Client: My target is a bacterial GAF domain-containing protein: MTVYERDYQAVAMALAEVRGNRHRRMGEVCDVLWRFFRDEGVSWVGFYEKDDEADQMSLVCSRNKPACSPIELRGVCGMCWKKKRSIIVNDVHNLGEHYIACDPKDKSEIVLPMFESDGSCYGVLDLDSHDRNAFYEHDVIELRRLMESTAISWPSSHIPALIY

My starting binder is this nanobody: ELQLVESGGGLVQAGGSLTVSCAASGDTVDDLRMGWSRQAPGKERELVAEILRVGFTFYADTVKGRFTISRDNAKNTLYLQMNSLKPEDTAMYYCAATSSNTRDYYEHWGQGTQVTVSG

Co-folded model of the target and the binder:
């Protein structure tokens, strides 16, 4: 079983010059996360935002293929958005009715909520893996720190991820 | 429309150095994810260096330690400094760029500049 030791300090250093509006920052974060973690069990990285007037989420940016948009709220990204809580999916087959097959090679997933200053969730960060059990609570902690330091998410209290 | 024009290719002896340049127009180089790819005769195109919009750089293992990618925002130009050149570095070198947030591949390509390393 491969256990991924992701170098979040190196990622934070690479993002030190991140700039621009939130969507630009998301793109730069996707670039960096993909380049550092594509060989560390990450098959896809992206951001989704909740559509204002429809029960769906739209892709803002991503790296790797395939990229699905829009996506339904019944999936993991929608669940994360609704619950305002990070989710670690150790095996997508544990999802039952929440399973949405965008890439049939994906086996595990991690999703984090992105917050506005008023505490509302406006979107999510989503990472996929072709391996089962590829994501850990440590990833939630470090990814949350990165989203806050890049001003993509307003700071929030840490709550342990929901596990599937 | 973004246009990319490479220059600086030529013949160089093994062990030598060469810089190739890519002049961009129609967009600003620090707003782009850019890279250098090469294609040797009979081989597929290989990405050898990439610079992210944030400025962080990545290299293929075959060139790491020998090649350096950089950009000059004032001249709107991307560079590839190639040191300790080997005959296997002989290839057409292409500048590539994308502003896309959702695509893995480069959308814009130059016409290429030939680098030939004699041994």
């Amino acid at each position: 079983m491969t256990v991924y030791e992701r170098d979040y300090q190196a990622v934070a250093m690479a993002l030190a010059e991140v700039r621009g509006n939130r969507h630009r920052r998301m793109g730069e974060v996707c670039d960096v996360l993909w380049r550092f973690f594509r060989d560390e069990g990450v098959s896809w990285v992206g951001f989704y935002e909740k559509d204002d007037e429809a029960d769906q989420m739209s892709l803002v940016c991503s790296r790797n293929k395939p990229a699905c948009s829009p996506i339904e709220l019944r999936g993991v990204c929608g669940m994360c958005w609704k619950k305002k809580r990070s989710i670690i999916v150790n095996d997508v087959h544990n999802l039952g009715e929440h399973y949405i097959a965008c890439d049939p090679k994906d086996k595990s997933e991690i999703v984090l909520p992105m917050f506005e200053s008023d505490g509302s969730c406006y979107g999510v960060l989503d990472l996929d893996s072709h391996d089962r059990n590829a994501f850990y609570e440590h990833d939630v902690i470090e990814l949350r720190r990165l989203m806050e330091s890049t001003a993509i998410s307003w700071p929030s209290s840490h709550i342990p991820a929901l596990i599937y | 429309e973004l246009q990319l024009v490479e220059s600086g290719g030529g013949l160089v002896q093994a062990g030598g150095s060469l810089t190739v340049s890519c002049a961009a127009s129609g967009d600003t180089v620090d707003d782009l994810r850019m890279g250098w790819s090469r294609q040797a005769p009979g081989k597929e195109r290989e990405l050898v260096a990439e610079i992210l919009r944030v400025g962080f750089t990545f290299y293929a293992d075959t060139v790491k330690g020998r090649f350096t990618i950089s950009r000059d925002n004032a001249k709107n130009t991307l560079y590839l400094q190639m040191n300790s050149l080997k005959p296997e570095d002989t290839a057409m070198y292409y500048c590539a760029a994308t502003s896309s947030n959702t695509r893995d591949y480069y959308e814009h390509w130059g016409q290429g500049t030939q680098v030939t390393v004699s041994g």

Where does it sit?

Consultant: Across a helical patch including target Arg24, Asp31, Val32, Arg35 and Phe36, and a strand and loop spanning target Leu59 to Lys65. Numbering is sequential along each chain, and residues not labelled "target" are the nanobody's. All structures and binding effects here come from computation, not measurement.

Client: What about p.Asp31Asn + p.Asn101Gly? Asp31 in CDR1 salt-bridges target Arg19 and Arg24; Asn101 in CDR3 touches target Cys61 and pairs backbones with target Ser62.

Consultant: Predicted binding is weaker. Asn31 only hydrogen-bonds to target Arg24, Asp30 loses both arginines, and Gly101 loses the backbone pairing. Either mutation could be responsible.

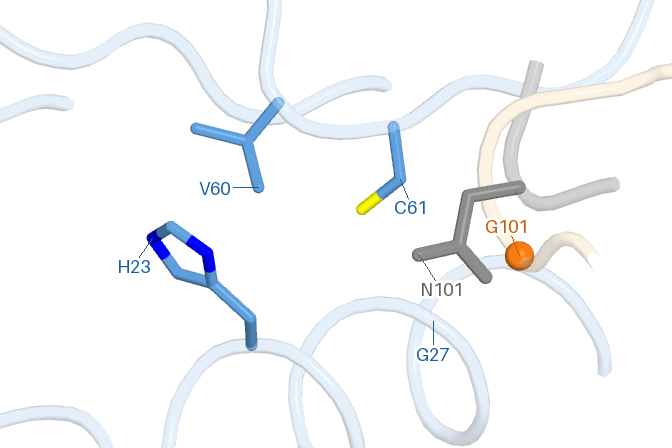
Mutation p.Asn101Gly (old side chain gray, new orange) beside target His23, Gly27, Val60 and Cys61 (blue). Here and below, any dashes link polar atoms that lie close in one sampled model; a bond that most other predictions lack is treated as absent in the text.

Client: And p.Asp104Asn? Asp104 in CDR3 salt-bridges target Arg63 and hydrogen-bonds to target Asn64's backbone.

Consultant: This mutant scores below the start, which remains the baseline. The amide keeps the hydrogen bond but loses the salt bridge, so the charge probably matters.

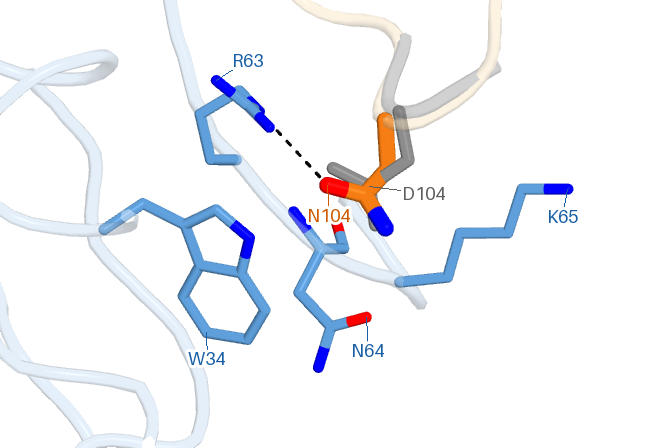
Mutation p.Asp104Asn beside target Arg63, Asn64 and Lys65.

Client: Leu52 in CDR2 rests against target Asp31, Val32 and Arg35. What does p.Leu52His do?

Consultant: It is expected to reduce affinity sharply. No reliable binding arrangement emerges; a polar ring may fit poorly against target Val32.

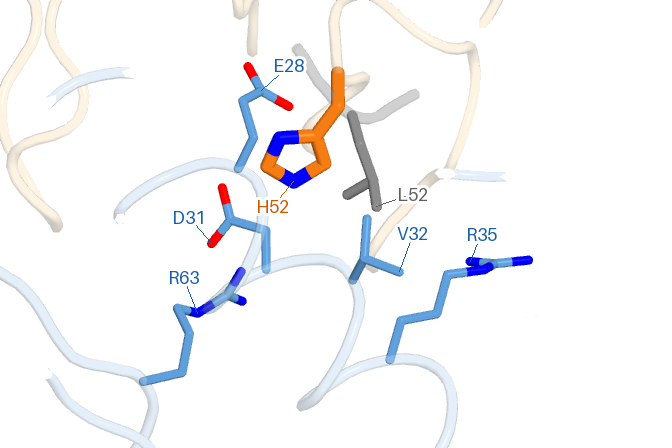
Mutation p.Leu52His beside target Asp31, Val32 and Arg35.

Client: How about p.Val54Thr + p.Thr102Pro? Val54 in CDR2 touches target Glu17; Thr102 in CDR3 touches target Leu59 and Cys61.

Consultant: Predicted binding is reduced. The complex is too uncertain to explain why, and neither mutation can be singled out.

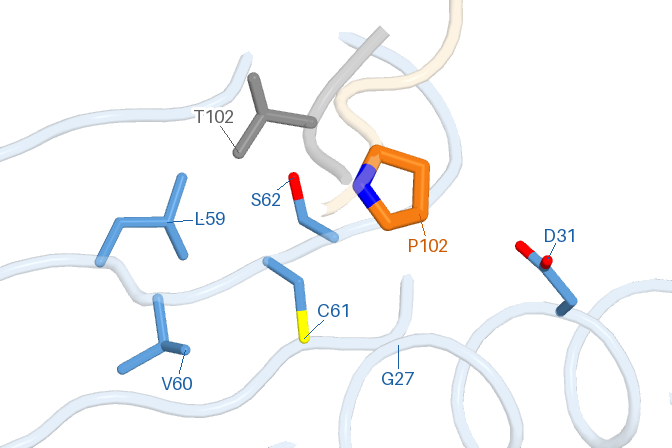
Mutation p.Thr102Pro beside target Leu59, Cys61 and Ser62.

Client: Tyr105 in CDR3 lies against target Lys65. What happens with p.Tyr105Asp?

Consultant: Predicted binding is improved, and this becomes the baseline. Asp105 salt-bridges the lysine, which apparently prefers an opposite charge to an aromatic ring.

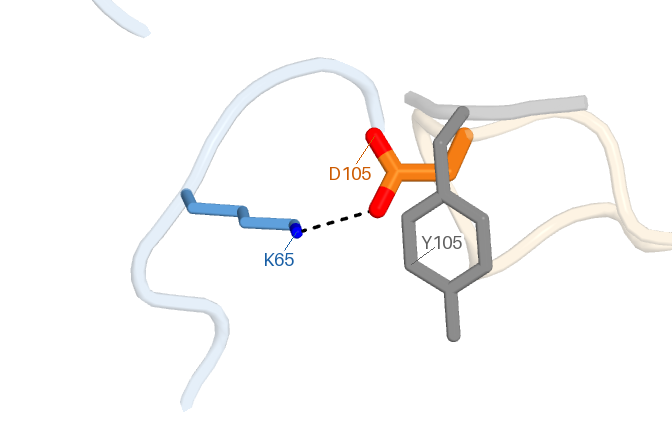
Mutation p.Tyr105Asp beside target Lys65.

Client: And p.Asp31Asn + p.Arg33Phe? Asp31 pairs with target Arg19 and Arg24; Arg33 in CDR1 salt-bridges target Asp31 and touches the like-charged target Arg63.

Consultant: It scores far below the baseline, with no dependable placement. Losing Arg33's salt bridge may cost more than relieving its repulsion gains, though the mutations are not separated.

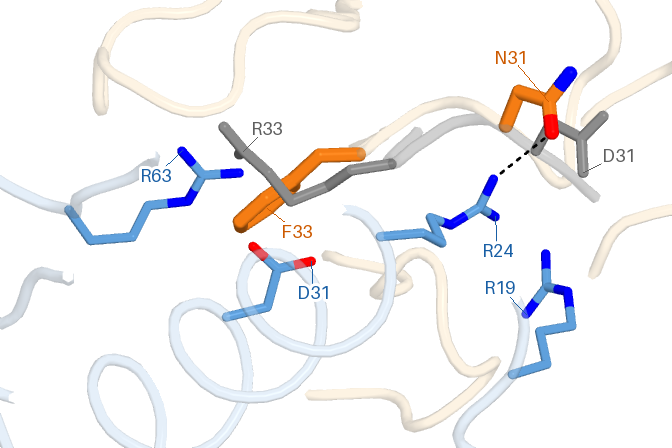
Mutations p.Asp31Asn + p.Arg33Phe beside target Arg19, Arg24, Asp31 and Arg63.

Client: What of p.Phe58Met + p.Thr102Ile? Phe58 in CDR2 leans on target Arg35, Thr102 on target Leu59 and Cys61.

Consultant: The pair is expected to reduce affinity. Met58 still reaches target Arg35, but Ile102 loses target Cys61, and Asp104 loses its salt bridge. A shifted CDR3 may be the cause.

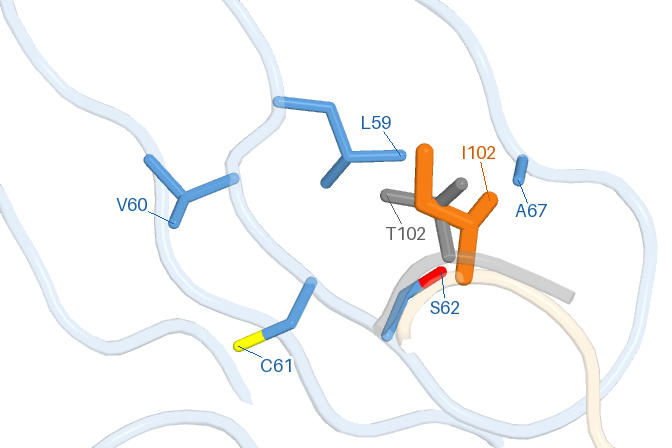
Mutation p.Thr102Ile beside target Leu59, Cys61 and Ser62.

Client: And p.Asp31Asn + p.Arg103Val? Asp31 bridges to target Arg19 and Arg24, while Arg103 in CDR3 has no lasting target contact.

Consultant: This mutant scores above the baseline and replaces it. Asn31 keeps only a hydrogen bond to target Arg24, and Val103 finds no partner, so the contacts hardly explain it. Removing a positive charge near a basic surface might help.

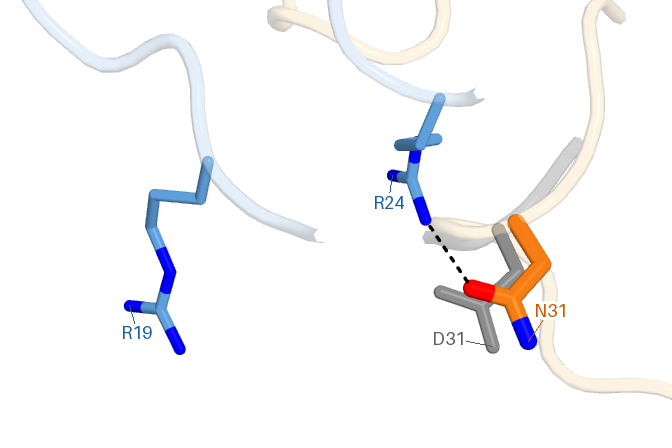
Mutation p.Asp31Asn beside target Arg19 and Arg24.

Client: How does p.Arg33Trp + p.Asn101Met fare? Arg33 adjoins target Arg63; Asn101 contacts target His23, Cys61 and Ser62.

Consultant: Predicted binding is much weaker. Trp33 spreads over target Asp31, Trp34, Arg35 and Arg63, but Arg53 leaves target Gly27 and Glu28, and Met101 lacks the hydrogen bond to target His23. The added bulk may displace useful contacts.

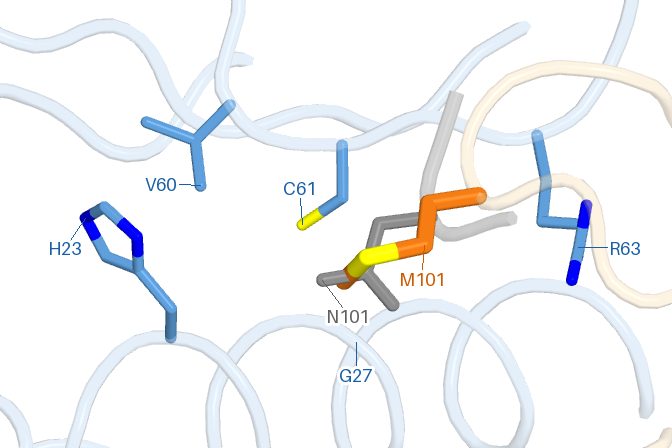
Mutation p.Asn101Met beside target His23, Cys61 and Arg63.

Client: What about p.Leu32Tyr + p.Thr102Pro? Leu32 in CDR1 has no stable target contact; Thr102 lies along target Leu59, Val60 and Cys61.

Consultant: Together they are expected to enhance affinity greatly, and both join the baseline. Pro102 touches target Leu59 and gains backbone hydrogen bonding with target Ser62, while Tyr32 stays unengaged. Proline may shape the loop to the strand, but it scores below the start when paired with p.Val54Thr, so context or Tyr32 may matter too.

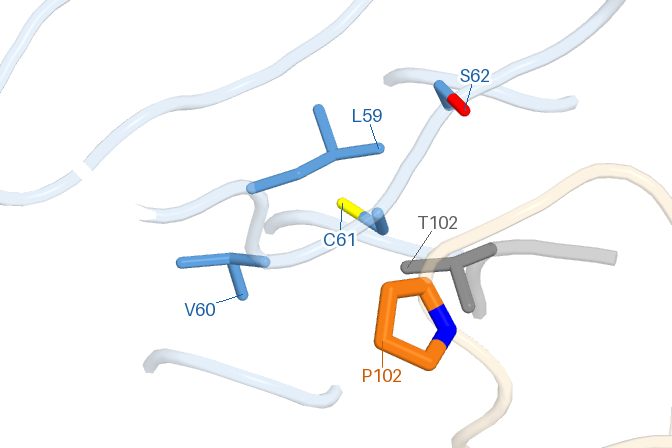
Mutation p.Thr102Pro beside target Leu59, Val60, Cys61 and Ser62.

Client: Arg33 pairs with target Asp31 yet sits near target Arg63. What does p.Arg33Asp do?

Consultant: Predicted binding is greatly reduced, and the complex is uncertain. Repulsion from target Asp31 plausibly outweighs any attraction to the arginine.

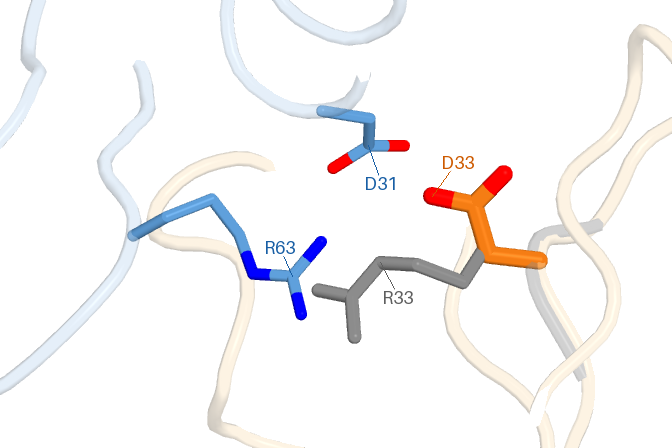
Mutation p.Arg33Asp, overlaid on the baseline's pose, beside target Asp31 and Arg63.

Client: And p.Val54Phe + p.Phe58Gln? Val54 only grazes target Ala14, Glu28 and Val32; Phe58 rests on target Arg35.

Consultant: The mutant scores far below the baseline and cannot be placed reliably. Phe54 may be too large, or Gln58 may lack a useful flat face against the arginine.

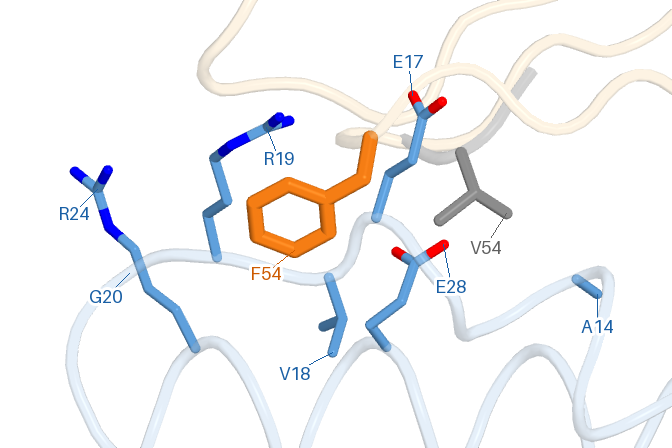
Mutation p.Val54Phe beside target Ala14, Glu17, Val18 and Glu28.

Client: What of p.Phe58Trp + p.Asp105Trp? Phe58 touches target Arg35, and Asp105 salt-bridges target Lys65.

Consultant: Expected affinity falls steeply. Each tryptophan touches its predecessor's partner, but the salt bridge disappears, as does Pro102's bonding to target Ser62. Those polar losses probably contribute.

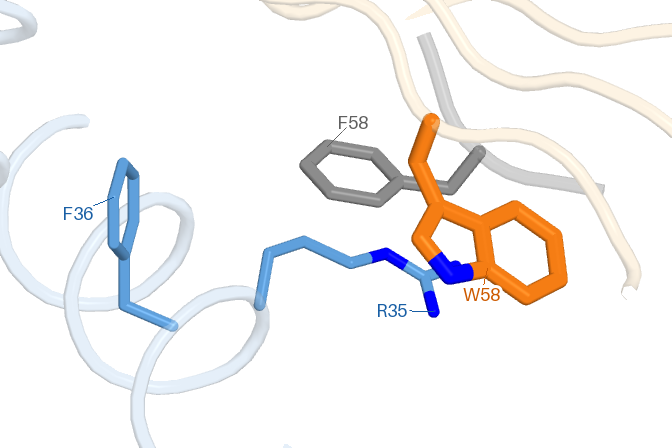
Mutation p.Phe58Trp beside target Arg35 and Phe36.

Client: How about p.Val54Leu + p.Pro102Ala? Val54 skims the helical patch; Pro102 engages target Leu59 and Ser62.

Consultant: Predicted binding is far weaker. Leu54 reaches target Leu15, Glu17, Val18 and Glu28, yet Ala102 loses the strand hydrogen bonding, Asn31 loses target Arg24, and Phe56 loses target Phe36. The extra packing seemingly cannot compensate.

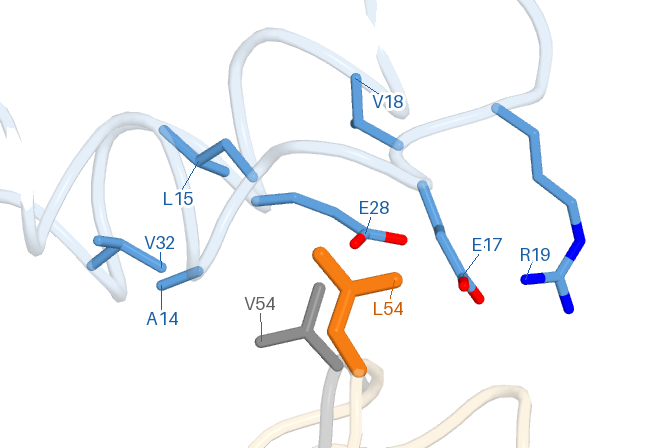
Mutation p.Val54Leu beside target Leu15, Glu17, Val18 and Glu28.

Client: And p.Asp30Ser + p.Asp105Tyr? Asp30 in CDR1 hydrogen-bonds through its backbone to target Arg24; Asp105 pairs with target Lys65.

Consultant: This is expected to reduce affinity greatly. Ser30 preserves the backbone bond, while Tyr105 merely brushes the lysine. Losing the salt bridge, and negative charge generally, is a likely cause.

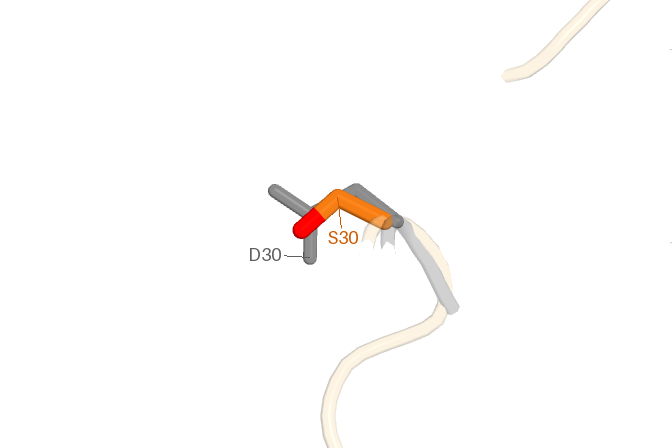
Mutation p.Asp30Ser, with no target residue near enough to draw.

Client: What happens with p.Leu52Asn + p.Asp104Ser? Leu52 sits against target Asp31 and Val32; Asp104 engages target Arg63 and Asn64.

Consultant: It scores far below the baseline, without a trustworthy structure. Both nonpolar packing and a salt bridge are probably lost, consistent with the single mutants at these positions.

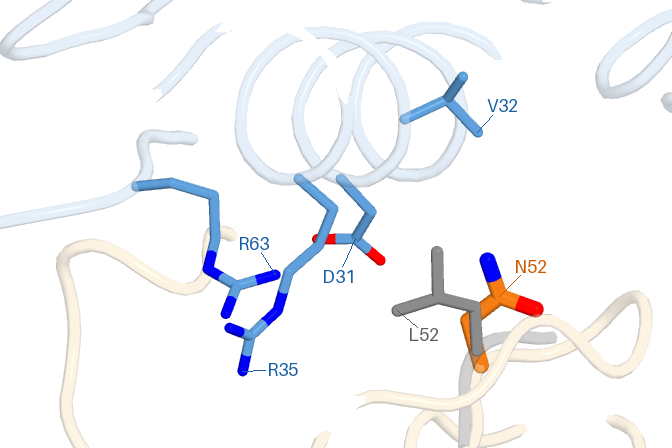
Mutation p.Leu52Asn, overlaid on the baseline's pose, beside target Asp31, Val32 and Arg35.

Client: And p.Arg33Trp + p.Glu50Gln? Arg33 salt-bridges target Asp31; Glu50 in CDR2 salt-bridges target Arg35 and Arg63.

Consultant: Predicted binding is much reduced. The new contacts are unclear, but neutralizing both residues plausibly dismantles an interlocking network of charges.

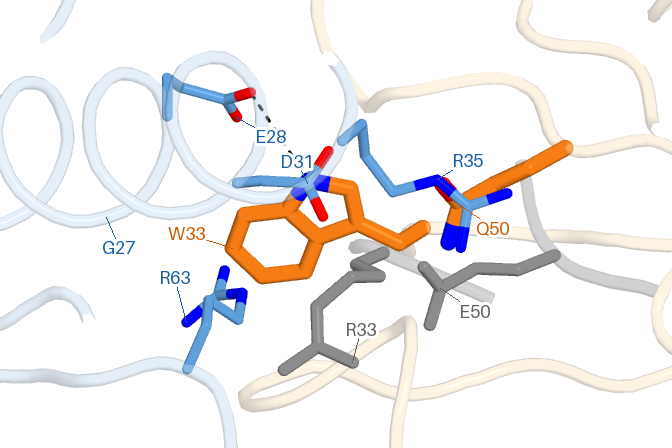
Mutations p.Arg33Trp + p.Glu50Gln beside target Asp31, Arg35 and Arg63.

Client: Which design ranks highest overall?

Consultant: The mutant p.Asp31Asn + p.Leu32Tyr + p.Thr102Pro + p.Arg103Val + p.Tyr105Asp. It scores far above the start and has a confidently modelled interface.

Its sequence is: ELQLVESGGGLVQAGGSLTVSCAASGDTVDNYRMGWSRQAPGKERELVAEILRVGFTFYADTVKGRFTISRDNAKNTLYLQMNSLKPEDTAMYYCAATSSNPVDDYEHWGQGTQVTVSG

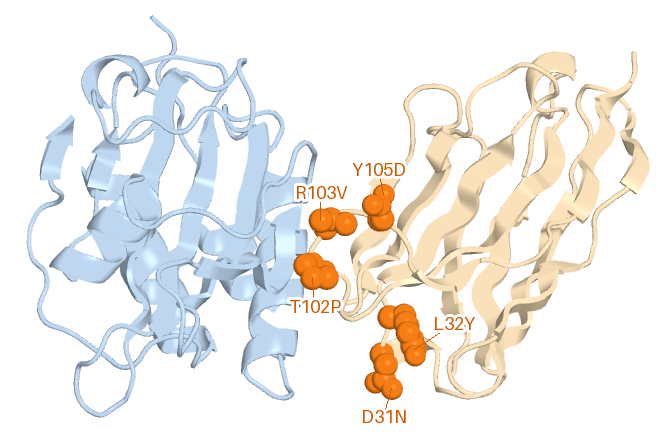
The whole final complex, target pale blue and nanobody pale orange, with side chains differing from the start as orange spheres.

Client: So what does this target want from a binder?

Consultant: The predictions favor acidic side chains facing its basic ones: Glu50 at target Arg35 and Arg63, Asp104 at target Arg63, and Asp105 at target Lys65. Target Asp31 is met in turn by Arg33 and Arg53. On the helical patch they favor aliphatic Leu52 against target Val32, with aromatic Phe56 on target Ala14 and Phe36, and Phe58 on target Arg35. Along the strand they favor a CDR3 whose backbone bonds to target Ser62, as with Pro102.

Single mutations support the choices at nanobody positions 33, 52, 104 and 105; the rest depends on combinations or modelled contacts alone. The predictions argue against polar residues at 52, replacing Arg33 and neutralizing the CDR3 aspartates, and, more tentatively, against enlarging Val54 or replacing Phe58.